Biochemist: This site on large ribosomal subunit protein uL5 mixes exposed hydrophobic side chains with acidic and basic ones. How does a binder cover the greasy surface while accommodating the charges?

The target sequence is: MARLREKYQKEIVGAMKKEFGYTNDAETPRITKVVLNSGVGKFAKDEKMVELIEKGLTLIAGQKAVRTKAKKSIAGFKSRQGMDIGVKATLRGDRMYHFVDRLISVALPRTRDFHGIDLKNIDQNGNLTLGIKEDIVFPETSHEKAGQIFGFQVTVVTNAGKKEGERLLALFGFPLKKAAK

The starting minibinder, of 92 residues, is: SSPEDMEELEQILEEFVKTDGLLNILLLKLDVSQEEFLEVVKKVFGDDIKIQRFSESMFAVHTKKGYVVVAAFDEKNPEGPILYMIIFKLPQ

In silico complex, binder last:
């Protein structure tokens, strides 16, 4: 059993019930899935780059990522059916909790200039969206590609409202900023 | 192979380790063969590596401390092999 699944069952449910007055565990909000997505439309003609990103995201997610494709246009001249516009992995269950643990424990603390997660990144449905990217200094040997850093977006989906979602994610250990005045 | 490109690869990998970076997706065009790439990876991360191969021209190298390098090669290039890579760190 994933560490954070156990923490949710043994600690977070109780804390949420006490704070928000839920009468049974089924009413308590939870993280329902985590979606990792990387837009690759800029590289759609570069099959090696798309495959590289696909394999990388698979390793990061701990499960096979899938390509997302352009919807077929009815315009007639733009029928490039199957053009890759993204690479996505949707995590549920123990794989989801393992990824969230890595995200909180390793990824976020190592993000350059990290000052906590802004509460506006949590929407009215209690869903948290984060961009993950990093810049490094490059030697100038491939001018057109130098300094091009490509990251991915993480969406932590909950079944909560905004306030309950903020508290739920804080209890999981997400480093949320206090609201700016 | 290019000695300058091998040295550049080494510097890029060492800089990633120095900054303890989490994720960096690099699109490199370096004249580096698979054997030369692995030599540099071992120099920077140590000999204790595990190779996860996806194809003849694409594989991941898992190193100690959770560093992972995913590399793809265009070895049919008439001017020499071209390396494309991403590098990231997984929690241990």
């Amino acid at each position: 059993m994933a560490r954070l699944r156990e923490k949710y069952q043994k600690e977070i449910v109780g804390a949420m019930k006490k704070e928000f007055g839920y009468t049974n565990d089924a009413e308590t909000p939870r993280i329902t899935k985590v979606v990792l997505n990387s837009g690759v439309g800029k590289f759609a003609k570069d099959e090696k780059m798309v495959e590289l990103i696909e394999k990388g995201l698979t390793l990061i997610a701990g499960q096979k990522a899938v390509r997302t494709k352009a919807k077929k246009s009815i315009a007639g001249f733009k029928s490039r059916q199957g053009m890759d516009i993204g690479v996505k992995a949707t995590l549920r269950g123990d794989r989801m909790y393992h990824f969230v643990d890595r995200l909180i424990s390793v990824a976020l603390p190592r993000t350059r200039d990290f000052h906590g997660i802004d509460l506006k990144n949590i929407d009215q449905n209690g869903n948290l969206t984060l961009g993950i990217k990093e810049d490094i200094v490059f030697p100038e040997t491939s001018h057109e590609k130098a300094g091009q850093i490509f990251g991915f977006q993480v969406t932590v989906v909950t079944n909560a409202g905004k306030k309950e979602g903020e508290r739920l994610l804080a209890l999981f250990g997400f480093p949320l900023k206090k609201a700016a005045k | 192979s290019s000695p300058e490109d091998m040295e550049e690869l080494e510097q890029i990998l060492e800089e990633f380790v120095k900054t303890d970076g989490l994720l960096n997706i690099l699109l490199l065009k370096l004249d580096v063969s698979q054997e030369e790439f692995l030599e540099v990876v071992k120099k920077v991360f140590g000999d204790d590596i595990k190779i996860q191969r996806f194809s003849e021209s694409m594989f991941a190298v898992h190193t100690k401390k959770g560093y992972v390098v995913v590399a793809a090669f265009d070895e049919k290039n008439p001017e020499g092999p071209i390396l494309y890579m991403i590098i990231f760190k997984l929690p241990q």

Structural biologist: The structures and binding effects here are all computed, so experiments might show something different. Each variant is compared with the baseline, the best design up to that point.

Biochemist: Binder A71, in strand 4, only grazes target L52. Does A to W at position 71 help, hurt or make no difference?

Structural biologist: It is predicted to hurt. The variant has no reliable modelled placement, so I can only infer that the indole is too bulky here.

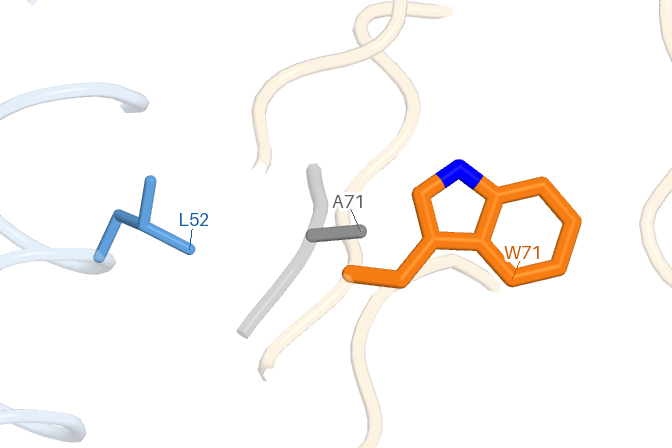
A to W at position 71, with the old side chain gray, the new one orange and target L52 blue. Each close-up shows one of several predicted models, with close polar atoms joined by dashes; the text follows the consensus of the predictions, so the two can differ.

Biochemist: Binder V68 and M85, in strands 4 and 5, lightly brush target L59 and L52 respectively. Is V to Y at position 68, with M to Q at position 85, an upgrade?

Structural biologist: No, a large predicted downgrade, with no dependable arrangement of the complex. Added bulk or added polarity might disturb the binder's sheet, but I cannot separate the two.

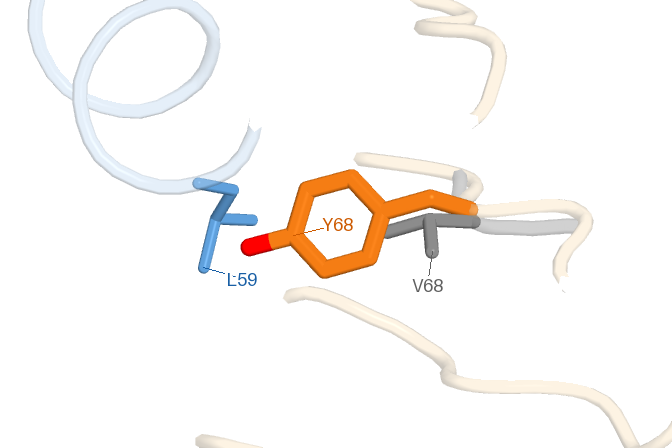
V to Y at position 68 near target L59, with the variant overlaid on the earlier pose.

Biochemist: Binder L27, in strand 1, rests against target M49. With L to W at position 27, is predicted binding tightened or loosened?

Structural biologist: Seemingly neither, so leucine stays. Tryptophan keeps target M49, reaches G147 and Q148, and hydrogen-bonds to the Q148 backbone, while binder L23 gains target I132. These extra contacts bring no evident benefit.

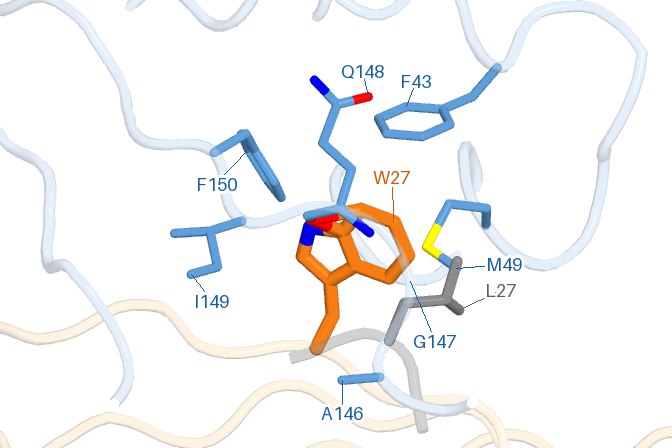
L to W at position 27, with target M49, G147 and Q148.

Biochemist: Binder K29, in a loop, scarcely meets target K145. How does K to L at position 29 affect recognition?

Structural biologist: Predicted recognition suffers, and no trustworthy pose emerges. Removing a positive charge near another lysine sounds favorable, so the contacts do not explain this.

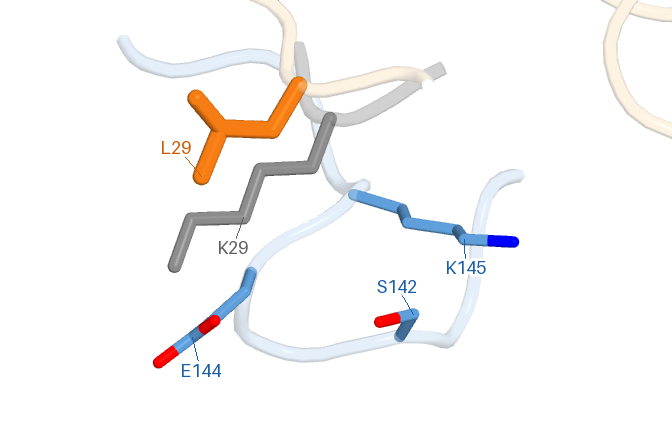
K to L at position 29, with target S142, E144 and K145.

Biochemist: Binder L26, in strand 1, lies against target I136. Would you classify L to F at position 26 as enhancing, neutral or detrimental?

Structural biologist: Enhancing for predicted affinity, and F26 enters the baseline. The ring makes no consistent target contact in this variant, so the reason is unclear. It might steady the binder's own strand.

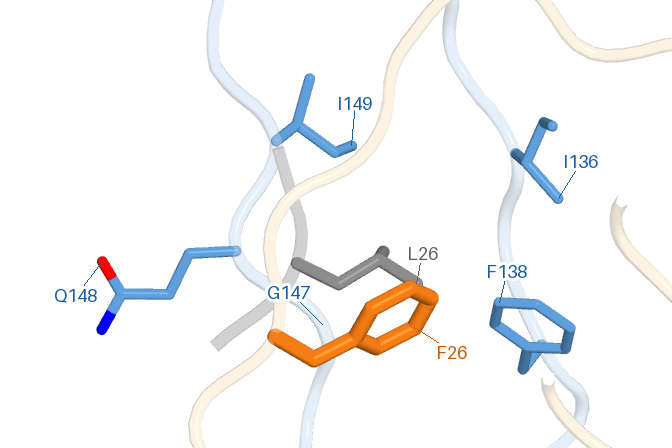
L to F at position 26, with target I136, F138 and I149.

Biochemist: Binder L22, in a loop, contacts target A107. A colleague expects L to R at position 22 to weaken binding. Is that so?

Structural biologist: Yes, the prediction agrees. The binder shifts, with its arginine against target P109 and R110 and its D5 forming a salt bridge to target K145. A positive side chain probably suits the neighborhood of target R110 less well than leucine.

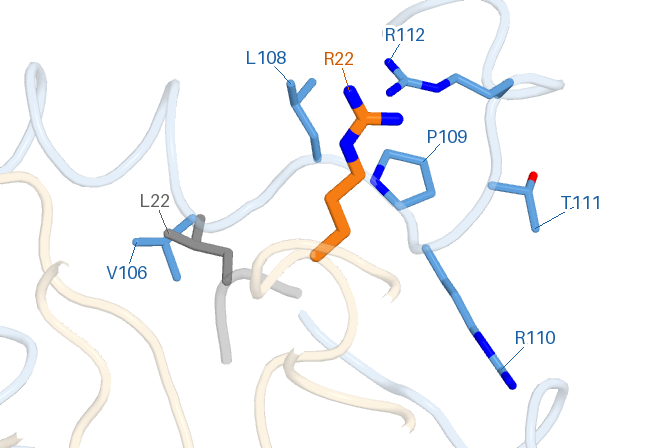
L to R at position 22 near target P109 and R110, with the old binder overlaid on the new pose.

Biochemist: Binder S57, in another loop, hydrogen-bonds to target K48. Rate S to D at position 57: helps, hurts or neutral?

Structural biologist: Neutral in this prediction, so serine stays. Aspartate makes a salt bridge to target K48, but exchanging one polar interaction for another may gain little when water competes for both.

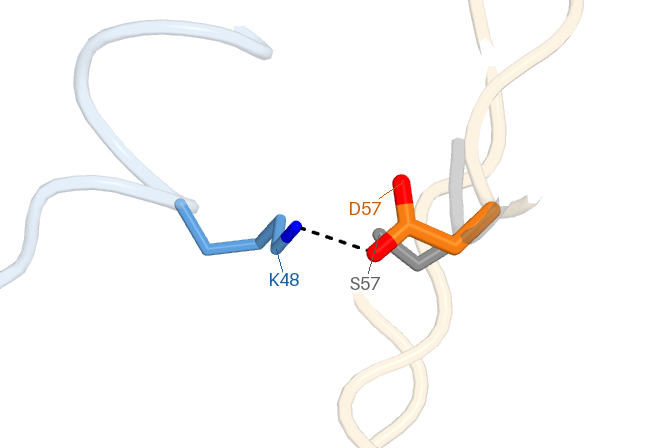
S to D at position 57, beside target K48.

Biochemist: Binder A72, in strand 4, sits against target K48. Is A to V at position 72 an upgrade over the baseline?

Structural biologist: No, it is computed to be a severe downgrade. Without a reliable structure for the complex, I can only suggest that a branched side chain lacks room.

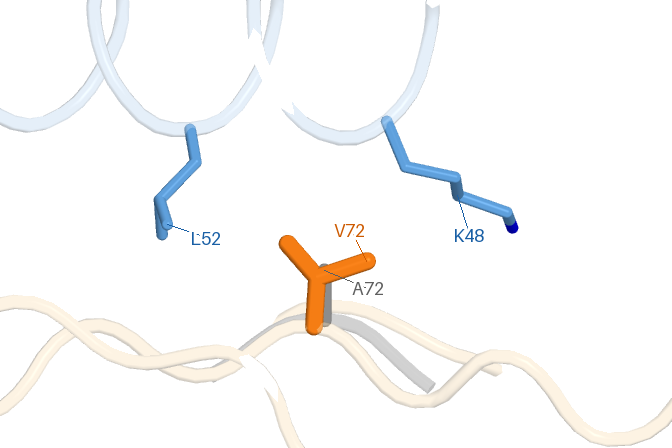
A to V at position 72, with target K48 and L52.

Biochemist: Take binder L22 again, against target A107. Does L to Y at position 22 tighten or loosen modelled binding?

Structural biologist: It tightens, by the look of the prediction, and Y22 is carried forward. Tyrosine spans target V106, A107, R110 and I132, while the backbone of binder G21 gains a hydrogen bond to R110. The broad, uncharged ring probably covers this patch more fully.

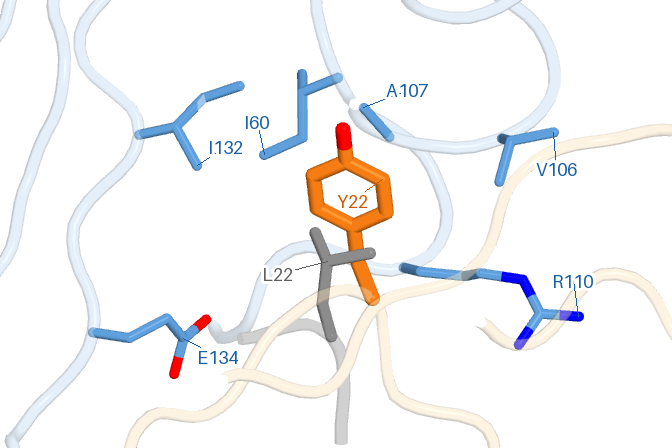
L to Y at position 22, with target V106, A107, R110 and I132.

Biochemist: Binder A72 now just skims target K48 and L52. What does A to F at position 72 do to recognition?

Structural biologist: Predicted recognition suffers badly, with no credible docking. Both valine and phenylalanine fare poorly here, which suggests a tight size limit.

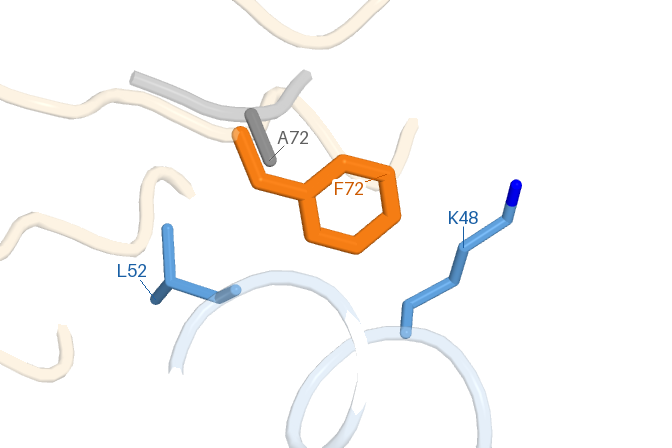
A to F at position 72, with target K48 and L52.

Biochemist: Binder L27 touches target M49 and F138 and shares a backbone hydrogen bond with V137. Binder I86, in strand 5, meets target L52. How do you classify L to K at position 27 with I to M at position 86?

Structural biologist: As enhancing computed affinity, so both join the baseline. Lysine keeps leucine's contacts and adds a salt bridge to target D46. Methionine reaches target L52, I53 and G56, and binder I25 gains target M49. Charge pairing, flexible hydrophobic packing or both could be responsible.

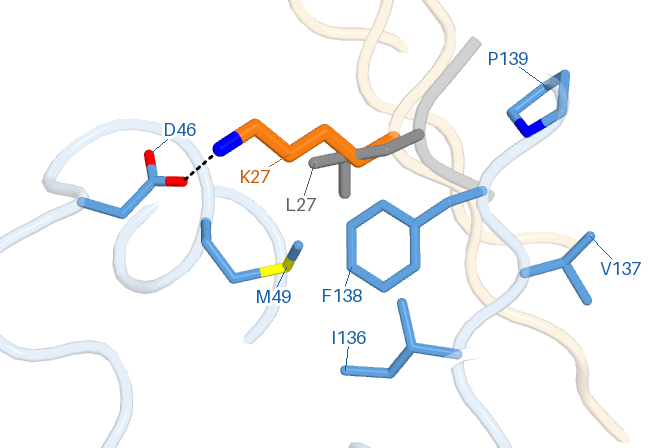
L to K at position 27, with target D46, M49, V137 and F138.

Biochemist: Binder L23, in strand 1, contacts target E134, F150 and F152, and binder K27 has that bridge to target D46. Would my colleague be justified in expecting weaker binding from L to Q at position 23 with K to E at position 27?

Structural biologist: Yes, predicted binding is far weaker. Glutamine makes only glancing contacts. Glutamate bridges to target K145, but loses M49 and sits near the negative D46. Binder L28, Y84 and K89 also lose contacts. Repulsion and poorer hydrophobic packing are both plausible causes.

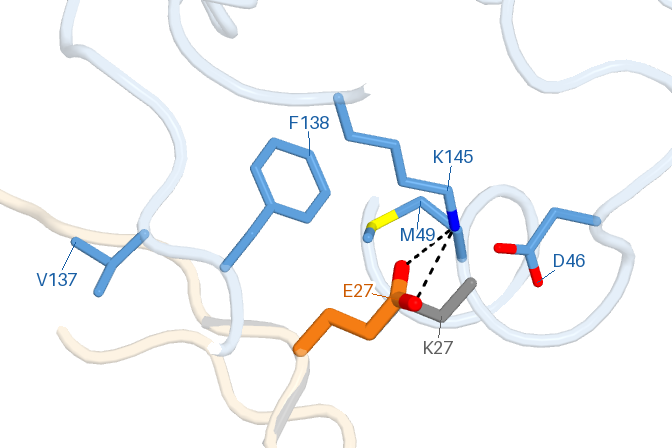
K to E at position 27, with target D46, M49 and K145.

Biochemist: Binder N24, in strand 1, grazes target E134 and V137, while binder F88, in strand 5, covers target L59 and I60. How do you rate N to G at position 24 with F to R at position 88?

Structural biologist: The pair is predicted to hurt greatly. Glycine just brushes target E134, and arginine keeps I60 but approaches the positive R102. The binder shifts, breaking its D20 bridge to target R110, its Y22 contact with target I132 and its I25 backbone bond to target V137. A floppier strand or charge repulsion could contribute.

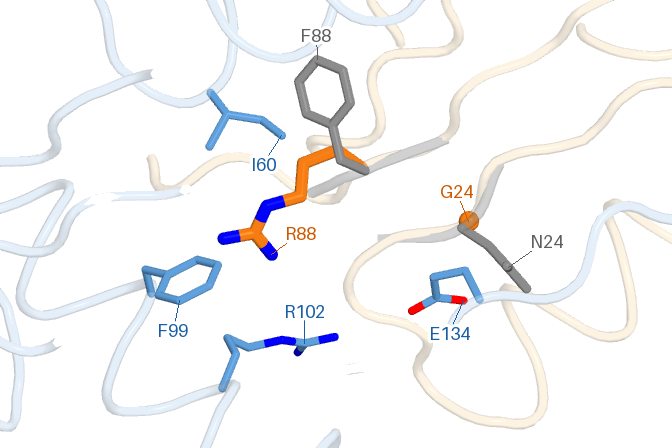
F to R at position 88 and N to G at position 24 near target I60, R102 and E134, with the old binder overlaid on the new pose.

Biochemist: Binder S57 still hydrogen-bonds to target K48. Is S to D at position 57 an upgrade on the present baseline?

Structural biologist: Yes, this time it is a predicted upgrade, and D57 is kept. The salt bridge to target K48 forms again, while binder K89 and P91 lose their packing against target R110 and R102 respectively. The baseline now carries Y22, K27 and M86, so context apparently matters, though the contacts do not show how.

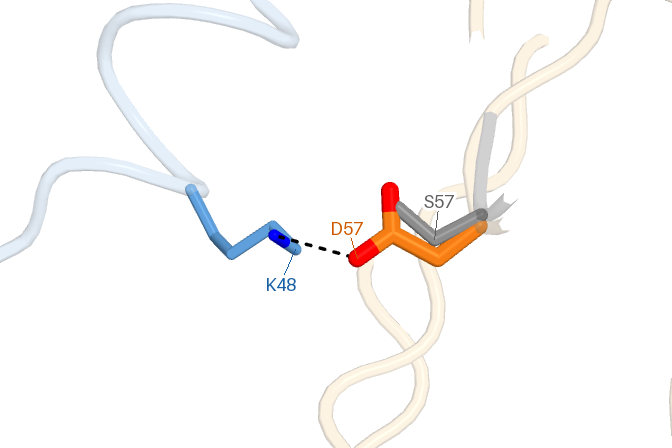
S to D at position 57, beside target K48.

Biochemist: Binder F88 lies over target G56, L59 and I60. With F to V at position 88, is computed binding tighter or looser?

Structural biologist: Apparently neither, and phenylalanine stays. Valine retains only target I60. Binder H62, Y84 and M86 lose contacts, but L23 gains target E134 and L90 gains target I60, which may compensate.

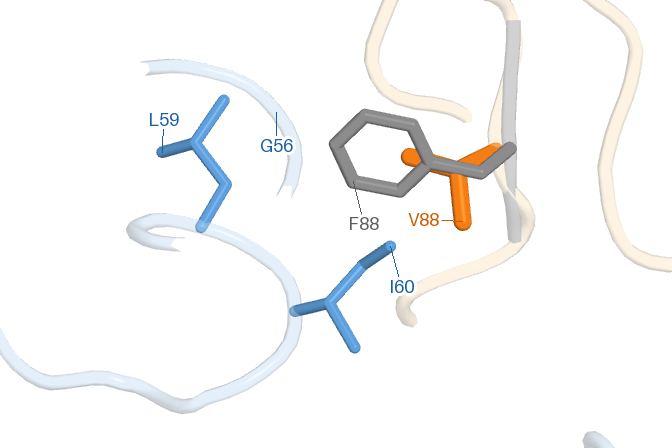
F to V at position 88, with target G56, L59 and I60.

Biochemist: Binder Y22 covers target V106, A107, R110 and I132, with a backbone bond to R110. Binder Y84, in strand 5, hydrogen-bonds to target D46 and also touches K48, M49 and L52. How does recognition respond to Y to V at position 22 with Y to F at position 84?

Structural biologist: It suffers greatly in the prediction. Valine hardly reaches target V106 and A107, and phenylalanine loses the D46 hydrogen bond and the L52 contact. Binder I25, K27 and M58 shed contacts too. The missing ring, the missing hydroxyl or both may matter.

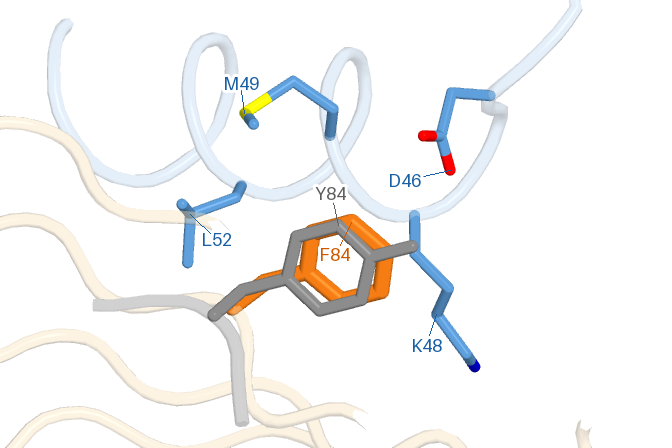
Y to F at position 84, with target D46, K48, M49 and L52.

Biochemist: Binder M58, in strand 3, nestles against target E51, L52 and K55. Is M to Y at position 58 enhancing, neutral or detrimental?

Structural biologist: Detrimental to predicted affinity. Tyrosine keeps target E51 and L52 and hydrogen-bonds to the L52 backbone, but loses K55. Binder L23 gains target E134, while binder I25 and H62 lose packing. A rigid ring probably fits this helix less well than flexible methionine.

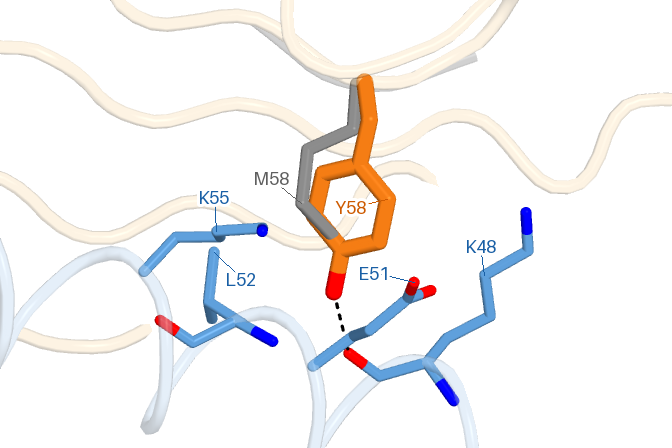
M to Y at position 58, with target E51, L52 and K55.

Biochemist: Binder Y22 still spans target V106, A107, R110 and I132. Does Y to Q at position 22 weaken binding, as my colleague expects?

Structural biologist: Yes, predicted binding is weaker. Glutamine touches only target R110, hydrogen-bonding to its backbone. Binder L23 and P91 gain contacts, but I25 and M86 lose some. As with arginine, a flexible polar side chain seems a poor match for this largely hydrophobic patch.

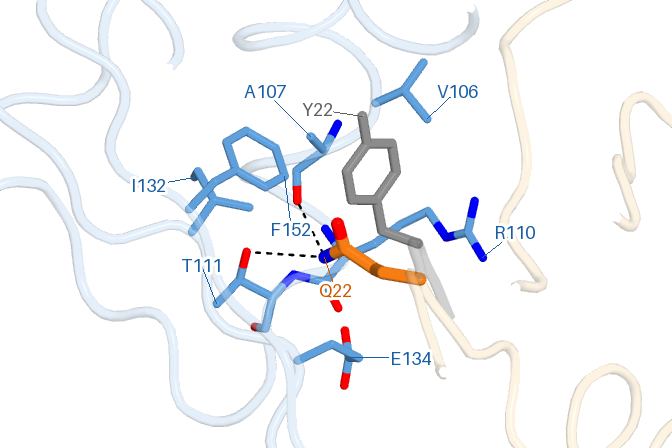
Y to Q at position 22, with target V106, A107, R110 and I132.

Biochemist: Which design comes out best overall?

Structural biologist: The one combining L to Y at position 22, L to F at position 26, L to K at position 27, S to D at position 57 and I to M at position 86. It is predicted to bind far better than the start, with a confidently modelled interface.

Its sequence is: SSPEDMEELEQILEEFVKTDGYLNIFKLKLDVSQEEFLEVVKKVFGDDIKIQRFSEDMFAVHTKKGYVVVAAFDEKNPEGPILYMMIFKLPQ

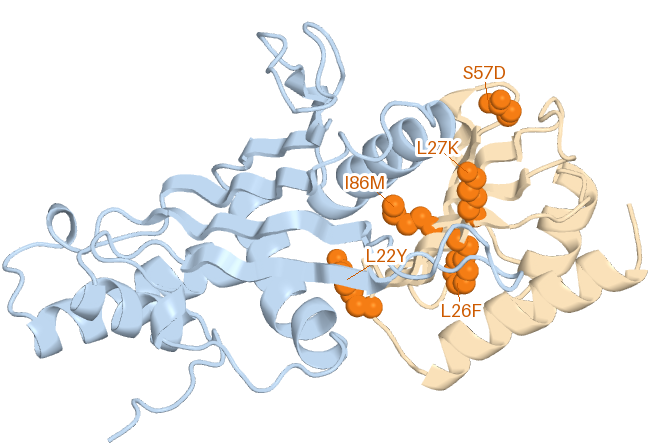
The whole final complex, with the target pale blue, the binder pale orange and side chains that differ from the start as orange spheres.

Biochemist: What does this target want from a binder?

Structural biologist: The predictions favor a hydrophobic center with matched charges around it. Binder I25, M58, V70, Y84 and M86 gather around target L52, while binder I25 and K27 pair their backbones with target V137. Tyrosine is the best residue tried at binder position 22, and position 88 accepts either phenylalanine or valine. Phenylalanine is favored at 26, for unclear reasons. Binder D20, K27 and D57 complement target R110, D46 and K48 respectively, although K27 earns its place only together with M86, and the benefit of D57 depends on context.

The predictions argue against enlarging binder A71 or A72, and against arginine or glutamine at 22, leucine at 29 and tyrosine at 58. Like charges near target D46 or R102 also look risky, though that evidence comes from paired substitutions. An added hydrogen bond or extra contact is not enough by itself, especially when surrounding packing is lost.